The target is transcription elongation factor GreA from Dehalococcoides mccartyi.

Target sequence: MVEKIPMTASGYKKLEDELSTLKVKRIDVIEEMRLAAMDKDMRENAPYHAAKEQRGQIEGRIKEIEHELKYADVSEYTDTNTSKVNMGSTVKLRDPKNGECCTYTLVSPKEIEPLKGKISASSPIGKAVFNRNKGEQIEIEVPSGTLQYIIEDISF

Starting minibinder: MELEFSEEEIRWVLEQIREILKAKTLRDLLKWQAIFGGHPNPAYMVVYFAVLRIMEERGFPKFSEEQKEKWFKDLSPERREEIYRELERLMKKV

The two are predicted to dock like this:
């Protein structure tokens, strides 16, 4: 069973742009290797070995991106008038007991930055807010307890 | 069989743990659990286990066996041990 990789349309576009850039860099590095290989002293051919290492890094990243694009599940949210949380949404959560607020953005796995509030849709917070409307009270179940919030605001 | 983290991954994990250590309340730690759960990535799992360890050290309730089965069912005992070993190694650097 092939597992899909959720991402936003902007995330997909970003990967496409990176792939294009890497393919151009790959061409340049292959030529550098070819030119360096014309040096007959292979024991001290540092330019060749440096280019070979760079090519390996480029090839590896290209394969990763091609895999991610092939299995991408791009959830295009409609930023017209929906109040529902989706990929790319930023949600403001308010604790009804003390009024404390926290803000999270649902992002693709490659864009996760926990300390900046960029979280996965598969996290307990992400699962609890996904497909919910502004004003809904949610309960986030974690191993050591529960958290209750009201969705104060949704932006895109 | 041991987890092998790059230096970049190690730095990332330590950064998360240092921030989590600033938590003062159970509620703050529960928020971290809500953020780091559900990730199969080993670095995220080490951070998640760090949250749990910090909660235990501060006297908060331990998992019941039902909760362990619910939250860790996809982790073999061997994988859990690997994560614990890496957590112990990294906590010495905090």
């Amino acid at each position: 069973m092939v597992e899909k990789i959720p991402m936003t349309a902007s995330g997909y576009k970003k990967l496409e742009d990176e792939l294009s850039t890497l393919k151009v860099k790959r061409i340049d590095v292959i030529e550098e290797m070819r030119l360096a290989a014309m040096d007959k002293d292979m024991r001290e051919n540092a330019p060749y070995h440096a280019a070979k290492e760079q090519r390996g890094q480029i090839e590896g990243r290209i394969k990763e991106i091609e895999h991610e694009l092939k299995y991408a599940d791009v959830s295009e949210y409609t930023d017209t008038n929906t109040s529902k949380v989706n990929m790319g949404s930023t949600v403001k959560l308010r604790d009804p007991k003390n009024g404390e607020c926290c803000t999270y953005t649902l992002v693709s796995p490659k864009e996760i930055e926990p300390l900046k509030g960029k979280i996965s849709a598969s996290s307990p917070i992400g699962k609890a807010v996904f497909n919910r409307n502004k004003g809904e009270q949610i309960e986030i179940e974690v191993p050591s307890g529960t958290l209750q919030y009201i969705i104060e605001d949704i932006s895109f | 069989m041991e987890l092998e983290f790059s230096e970049e991954e190690i730095r990332w994990v330590l950064e998360q743990i240092r921030e989590i250590l600033k938590a003062k309340t159970l509620r703050d730690l529960l928020k971290w659990q809500a953020i780091f759960g559900g990730h199969p990535n080993p670095a995220y799992m080490v951070v998640y286990f760090a949250v749990l360890r910090i909660m235990e050290e501060r006297g908060f309730p331990k998992f019941s066996e039902e909760q362990k089965e619910k939250w860790f069912k996809d982790l073999s005992p061997e994988r859990r041990e690997e994560i614990y070993r890496e957590l112990e190694r990294l906590m010495k650097k905090v």

Every structure and binding outcome here is computed, not measured.

## Variant 1

The predicted effect of the binder edits Trp12→Phe, Lys31→Leu and Gln67→Ile is essentially unchanged binding. Phe12, in helix 1, still rests on target Pro114. In helix 2, Leu31 trades a salt bridge with target Glu100 for packing on Leu147 and Tyr149, while Ile67 in helix 4 swaps a hydrogen bond to target Pro143's backbone for packing. The starting design remains the incumbent.

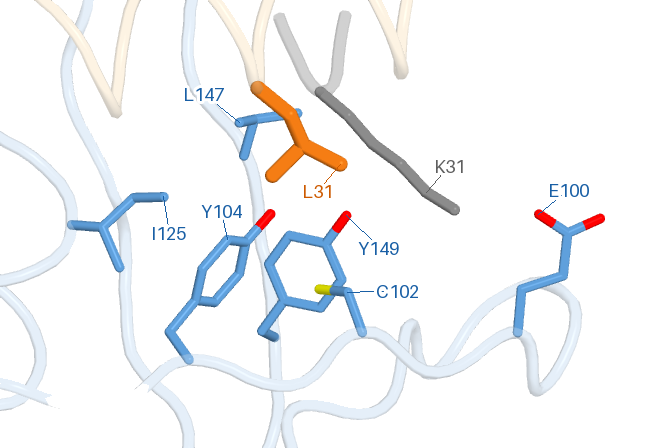
Lys31→Leu near target Glu100, Leu147 and Tyr149, with the old side chain gray, the new one orange and target residues blue. The close-ups each come from a single predicted structure, whose polar contacts are dashed; some don't hold up in repeat predictions, and the text doesn't count them.

## Variant 2

Following Glu15→Met, Ala34→Arg and Gln67→Asn, predicted binding is greatly reduced, and no reliable complex emerges. The binder's Ala34, in helix 2, sits against target Ile125 and shares a backbone hydrogen bond with it. A long, charged arginine plausibly fits badly there, though the other edits may contribute.

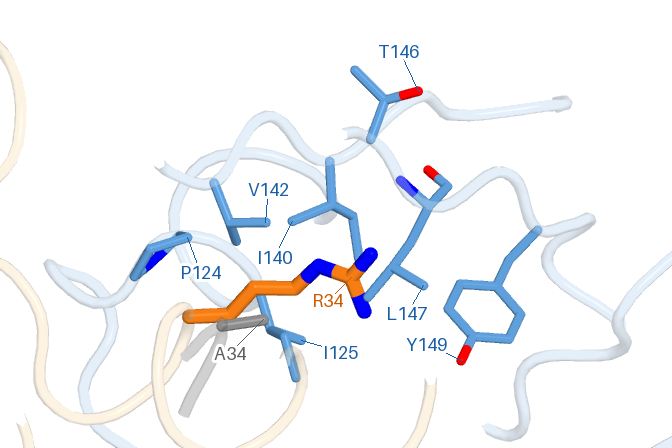
Ala34→Arg, overlaid on the incumbent's pose, near target Ile125, Ile140 and Val142.

## Variant 3

With Gln16→Met, Arg27→Gln and Met55→Lys, the variant is expected to bind more weakly than the incumbent. Arg27, in helix 2, forms a salt bridge with target Asp95 and a hydrogen bond to Tyr149. Neutral glutamine manages only a hydrogen bond to Asp95, a likely cost, although it still touches Leu147. Met16 adds contact with target Pro114, and Lys55 stays against Ser144.

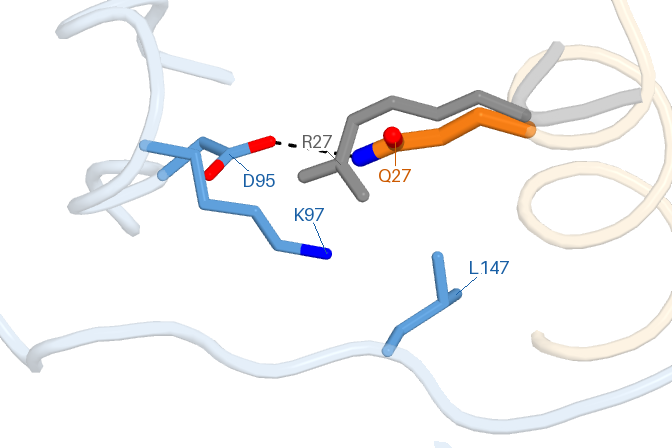
Arg27→Gln near target Asp95 and Leu147, with the old binder overlaid on the new pose.

## Variant 4

In the modelled complex, the Glu19→Leu, Arg27→Glu, Gln67→Arg variant binds far less favorably than the incumbent. Its placement is too uncertain to read contacts from. Charge reversal at binder position 27 is a reasonable suspect, since it would put an acid beside target Asp95 and Glu100.

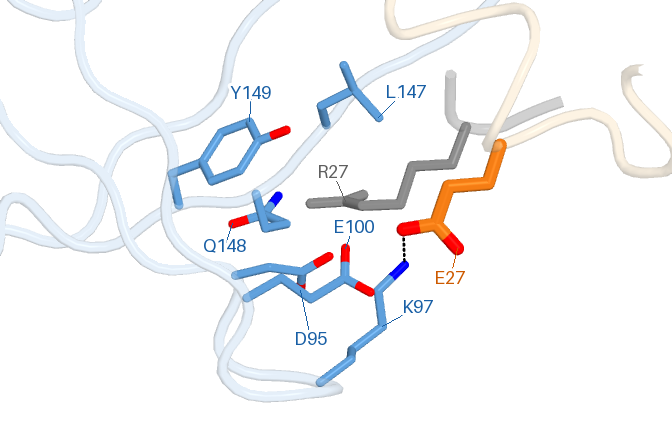
Arg27→Glu near target Asp95, Lys97 and Glu100.

## Variant 5

Together, Gln33→Phe, Ala34→Ser and Tyr48→Thr weaken predicted binding. Phe33, in helix 2, still covers target Val142 and Pro143 but cannot make glutamine's hydrogen bonds to Ser144. Ser34 keeps the backbone bond to target Ile125 without the packing, and the short Thr48 in helix 3 no longer reaches Pro143.

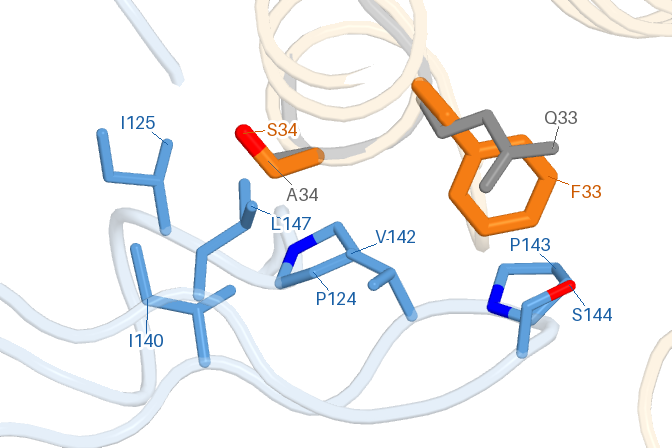
Ala34→Ser and Gln33→Phe near target Ile125, Val142, Pro143 and Ser144.

## Variant 6

For Ala34→Met, Ile35→Tyr and His39→Asn, the computed verdict is detrimental. Met34 extends to target Ile140, Leu147 and Tyr149, while Tyr35 in helix 2 gains a hydrogen bond to Tyr104 but loses Ile119. Loop residue Asn39 stays peripheral. Helix 1 loses contacts with target Pro114 and Leu115, so the added bulk may disturb how the binder sits.

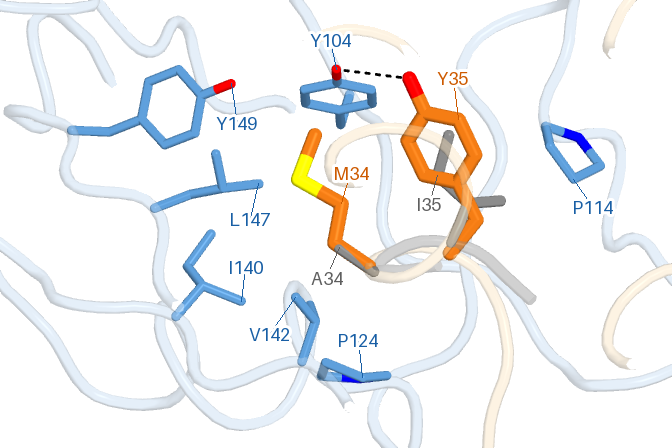
Ala34→Met and Ile35→Tyr near target Tyr104, Pro114, Ile140 and Leu147.

## Variant 7

The expected effect of Arg27→Leu, Lys31→Pro and Tyr48→Gln is that binding gets much weaker, with no dependable docking arrangement. Leucine cannot form the salt bridge to target Asp95, and glutamine removes a ring from Pro143. Proline, which lacks a backbone NH, may also distort helix 2, the binder's main contact helix.

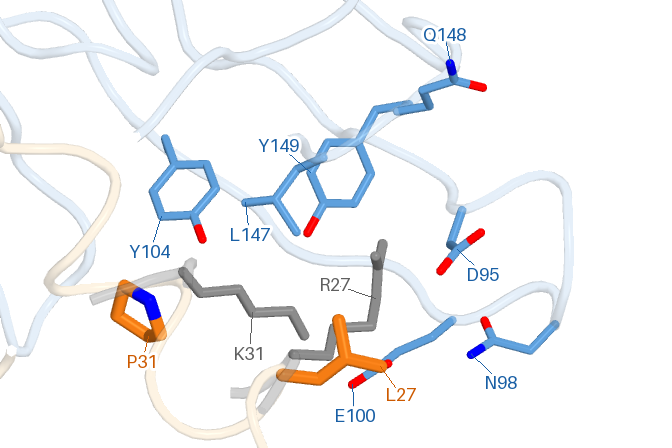
Arg27→Leu and Lys31→Pro, overlaid on the incumbent's pose, near target Asp95, Glu100 and Tyr149.

## Variant 8

Following Arg27→Lys, Leu30→Gln, Tyr48→Leu and Phe60→Glu, modelled binding is reduced. Lys27 preserves the salt bridge to target Asp95 but not the bond to Tyr149, and Gln30 in helix 2 hydrogen-bonds to Ser144. Leu48 loses target Pro143, while loop position 60 remains out of contact. The binder's grip on target Pro114 and Leu115 also thins, leaving several possible causes.

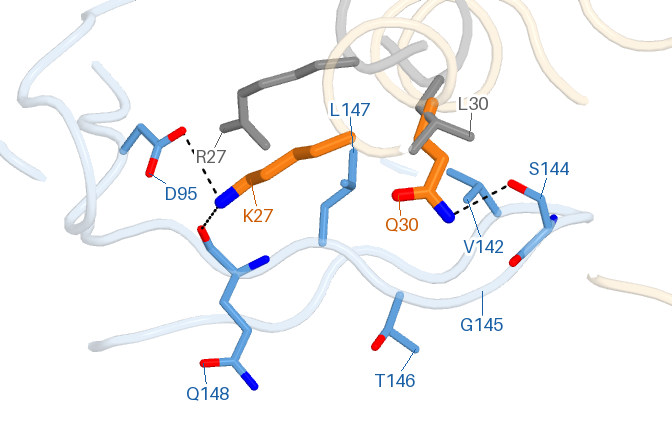
Arg27→Lys and Leu30→Gln near target Asp95, Ser144 and Leu147.

## Variant 9

Against the incumbent, the Gln16→Ile, Glu19→Ile, Lys31→Val variant is predicted to bind more weakly. In helix 1, Ile16 holds onto target Leu115, but Ile19 only grazes it. Val31 gives up the salt bridge to target Glu100 and seems too short to pack on Leu147 and Tyr149 as leucine did.

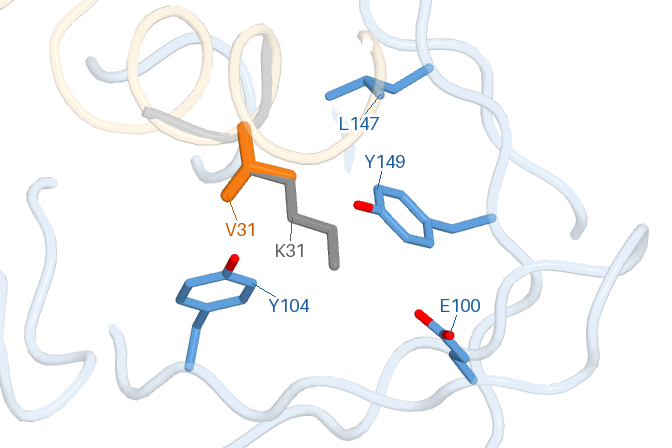
Lys31→Val near target Glu100, Leu147 and Tyr149.

## Variant 10

Modelled with the target, the Ala34→Leu, His39→Tyr, Phe63→Leu variant binds less favorably than the incumbent. Leu34 reaches beyond target Ile125 to Ile140, Val142, Leu147 and Tyr149. Tyr39 settles against target Pro109 and Ile112, and loop residue Leu63 retains Pro143. These fuller contacts do not explain the decline, though crowding at position 34 is possible.

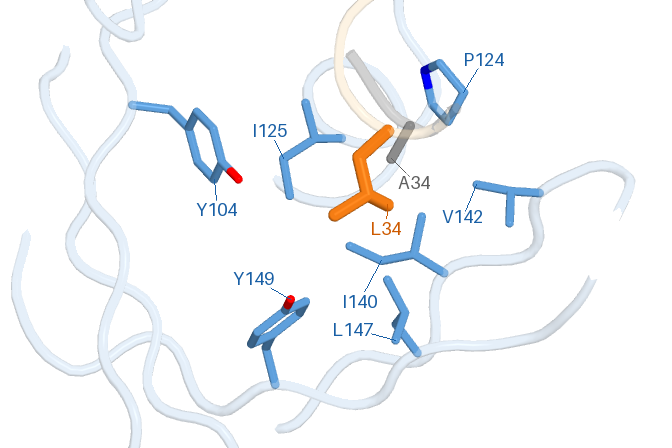
Ala34→Leu among target Ile125, Ile140, Val142, Leu147 and Tyr149.

## Variant 11

Lys31→Arg, Ala34→Ser and Phe36→Met, all in helix 2, have little net effect on predicted binding, and the incumbent stays. Arg31 exchanges the salt bridge with target Glu100 for a hydrogen bond to Tyr104, and Met36 still lies on Pro114. Ser34 keeps both backbone bond and packing with target Ile125, suggesting that a small side chain is tolerated.

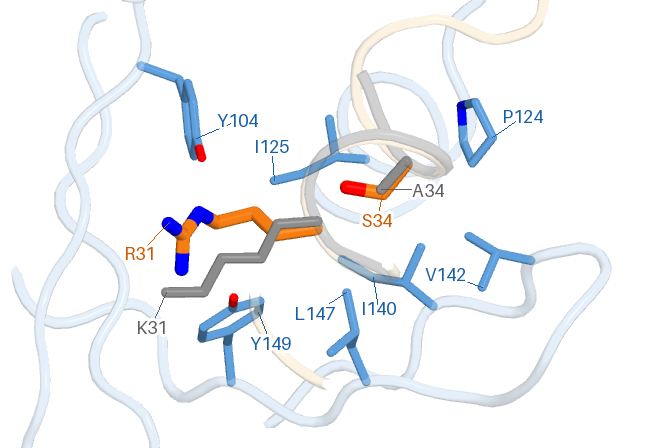
Ala34→Ser and Lys31→Arg near target Tyr104, Ile125 and Tyr149.

## Variant 12

For Leu21→Lys, Leu30→Gln, Lys31→Leu and Gln33→Glu, the computed verdict is beneficial, making this the new incumbent. Gln30 adds hydrogen bonds to the side chain and backbone of target Ser144 while still touching Val142 and Leu147. Glu33 keeps one bond to that serine. Leu31 lies against target Cys102, Leu147 and Tyr149, and Lys21 in helix 1 makes no lasting contact.

Polar groups at the serine and a hydrocarbon on the hydrophobic patch make chemical sense. Still, Gln30 and Leu31 each appeared earlier without a gain, so neither earns sole credit.

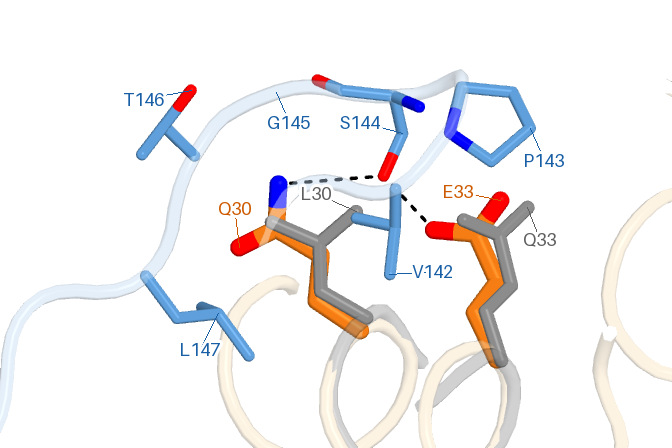
Leu30→Gln and Gln33→Glu near target Val142, Pro143 and Ser144.

## Variant 13

The predicted effect of Gln16→Trp, Trp32→Ile and Trp71→Tyr is that binding gets far weaker than the new incumbent's. Trp16 spans target Pro114 and Leu115, but Ile32 in helix 2 loses Leu115, and the binder's Trp12 and Glu19 also lose their hold on this loop. Tyr71 in helix 4 retains target Pro143, which points tentatively to the rearranged loop contacts as the problem.

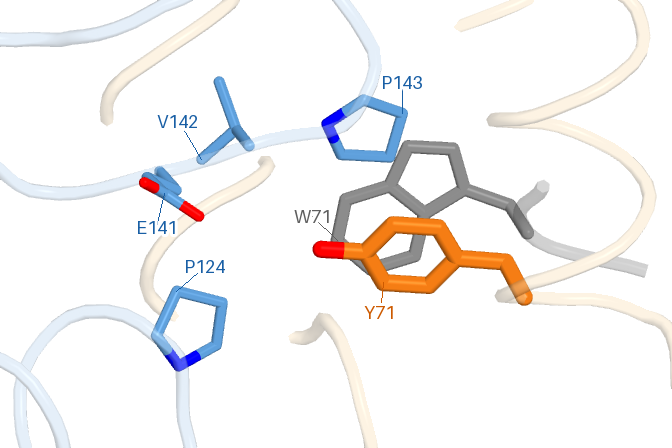
Trp71→Tyr near target Pro124, Glu141 and Pro143.

## Variant 14

Following Gln16→Lys, Gly37→Ile and Gln67→His, predicted binding falls sharply. Lys16 leaves target Leu115, while His67 preserves the bond to Pro143's backbone. In the loop after helix 2, Ile37 presses on target Pro124 and Pro143, which glycine left nearly untouched. The backbone bond from binder Ala34 to target Ile125 disappears, suggesting that the new side chain props the partners apart.

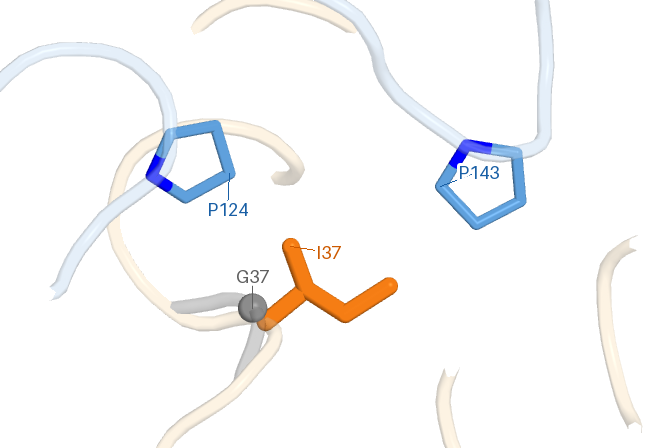
Gly37→Ile near target Pro124 and Pro143, with the old binder overlaid on the new pose.

## Variant 15

The Met1→Gly, Gln16→Asn, Tyr48→Phe variant is expected to bind more tightly than the incumbent, and it takes over. Gly1 is off the interface, and Asn16 maintains contact with target Leu115. Phe48 packs on target Pro143, which tyrosine had only brushed since variant 12. Binder Leu52 joins it there, and Trp71 gains target Pro124 and Glu141. Better nonpolar enclosure of the prolines may outweigh some contacts lost by binder Arg27 and Gln30.

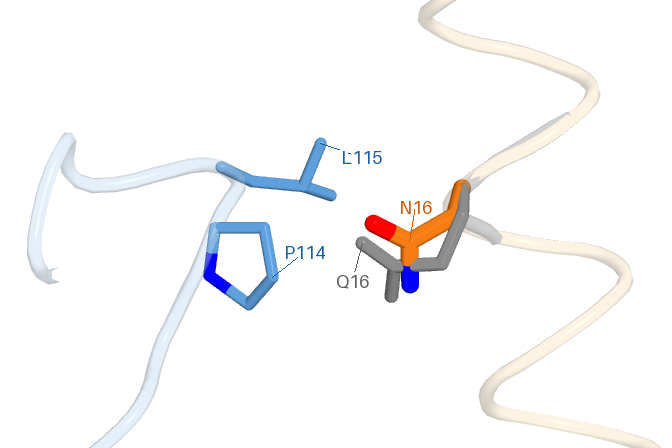
Gln16→Asn near target Pro114 and Leu115, with the old binder overlaid on the new pose.

## Variant 16

In the predicted complex, the Leu31→Ile, Ala34→Leu, Phe48→Tyr variant binds much less favorably than the incumbent. Ile31 loses leucine's packing on target Cys102, Leu147 and Tyr149, echoing valine's poor reach. Leu34 again extends into the hydrophobic patch, and Tyr48 still touches target Pro143. Binder Lys70 loses its salt bridge to target Glu141 and Trp71 leaves Pro124, consistent with a shifted fit.

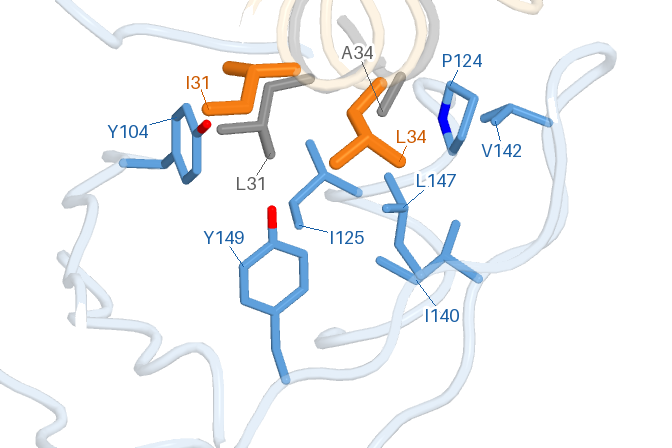
Ala34→Leu and Leu31→Ile near target Tyr104, Ile125, Leu147 and Tyr149.

## Variant 17

Leu26→Lys, Leu75→Ala and Glu88→Asp improve predicted binding and are kept. They lie in helix 2, a loop and helix 5, respectively, and none makes steady target contact before or after. Binder Glu33 and Phe60 gain packing on target Ser144, but other contacts lapse and Lys73 approaches the like-charged target Lys127. The contacts offer no clear explanation.

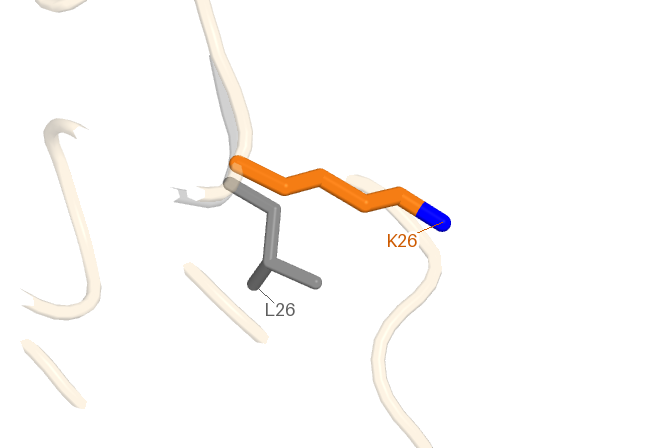
Leu26→Lys, with no target residue close enough to be drawn.

## The resulting design

Variant 17 is the best overall, combining its own edits with those of variants 12 and 15. It is predicted to bind far better than the starting design, with a confidently modelled interface.

Final sequence: GELEFSEEEIRWVLENIREIKKAKTKRDLQLWEAIFGGHPNPAYMVVFFAVLRIMEERGFPKFSEEQKEKWFKDASPERREEIYRELDRLMKKV

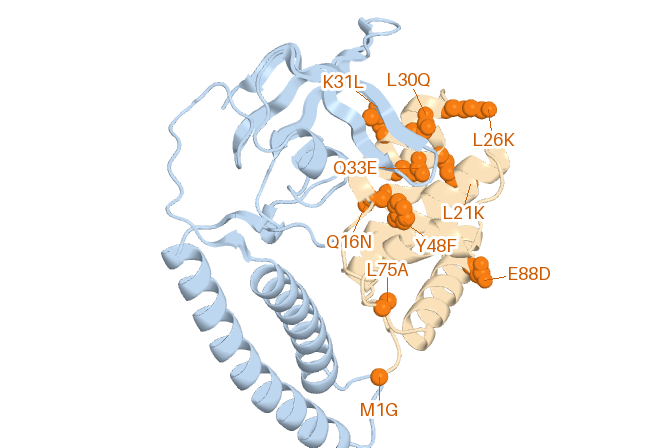
The final complex, with the target pale blue, the binder pale orange and side chains that differ from the start as orange spheres.

## What the target wants

Since edits always came in groups, single-position preferences are inferences. The predictions favor an interface built on binder helix 2: arginine at 27 for target Asp95 and Tyr149, hydrogen-bonding side chains at 30 and 33 for Ser144, and leucine at 31 for Cys102 and Tyr149. Position 34 is best kept small, with its backbone bonded to target Ile125, beside an isoleucine at 35 for Tyr104, Pro114 and Ile119.

On either side, they favor packing against the target's loops. Binder Trp12, Trp32 and Phe36, helped by positions 15, 16 and 19, cover target Pro114 and Leu115. Binder Phe48, Leu52, Phe63 and Trp71 surround target Pro143.

The predictions argue against replacing binder Arg27, putting proline, valine or isoleucine at 31, adding bulk at 34 or 37, and removing the rings at 32 or 48. Extra contacts at one position often accompany weaker predicted binding, so check whether the rest of the interface survives.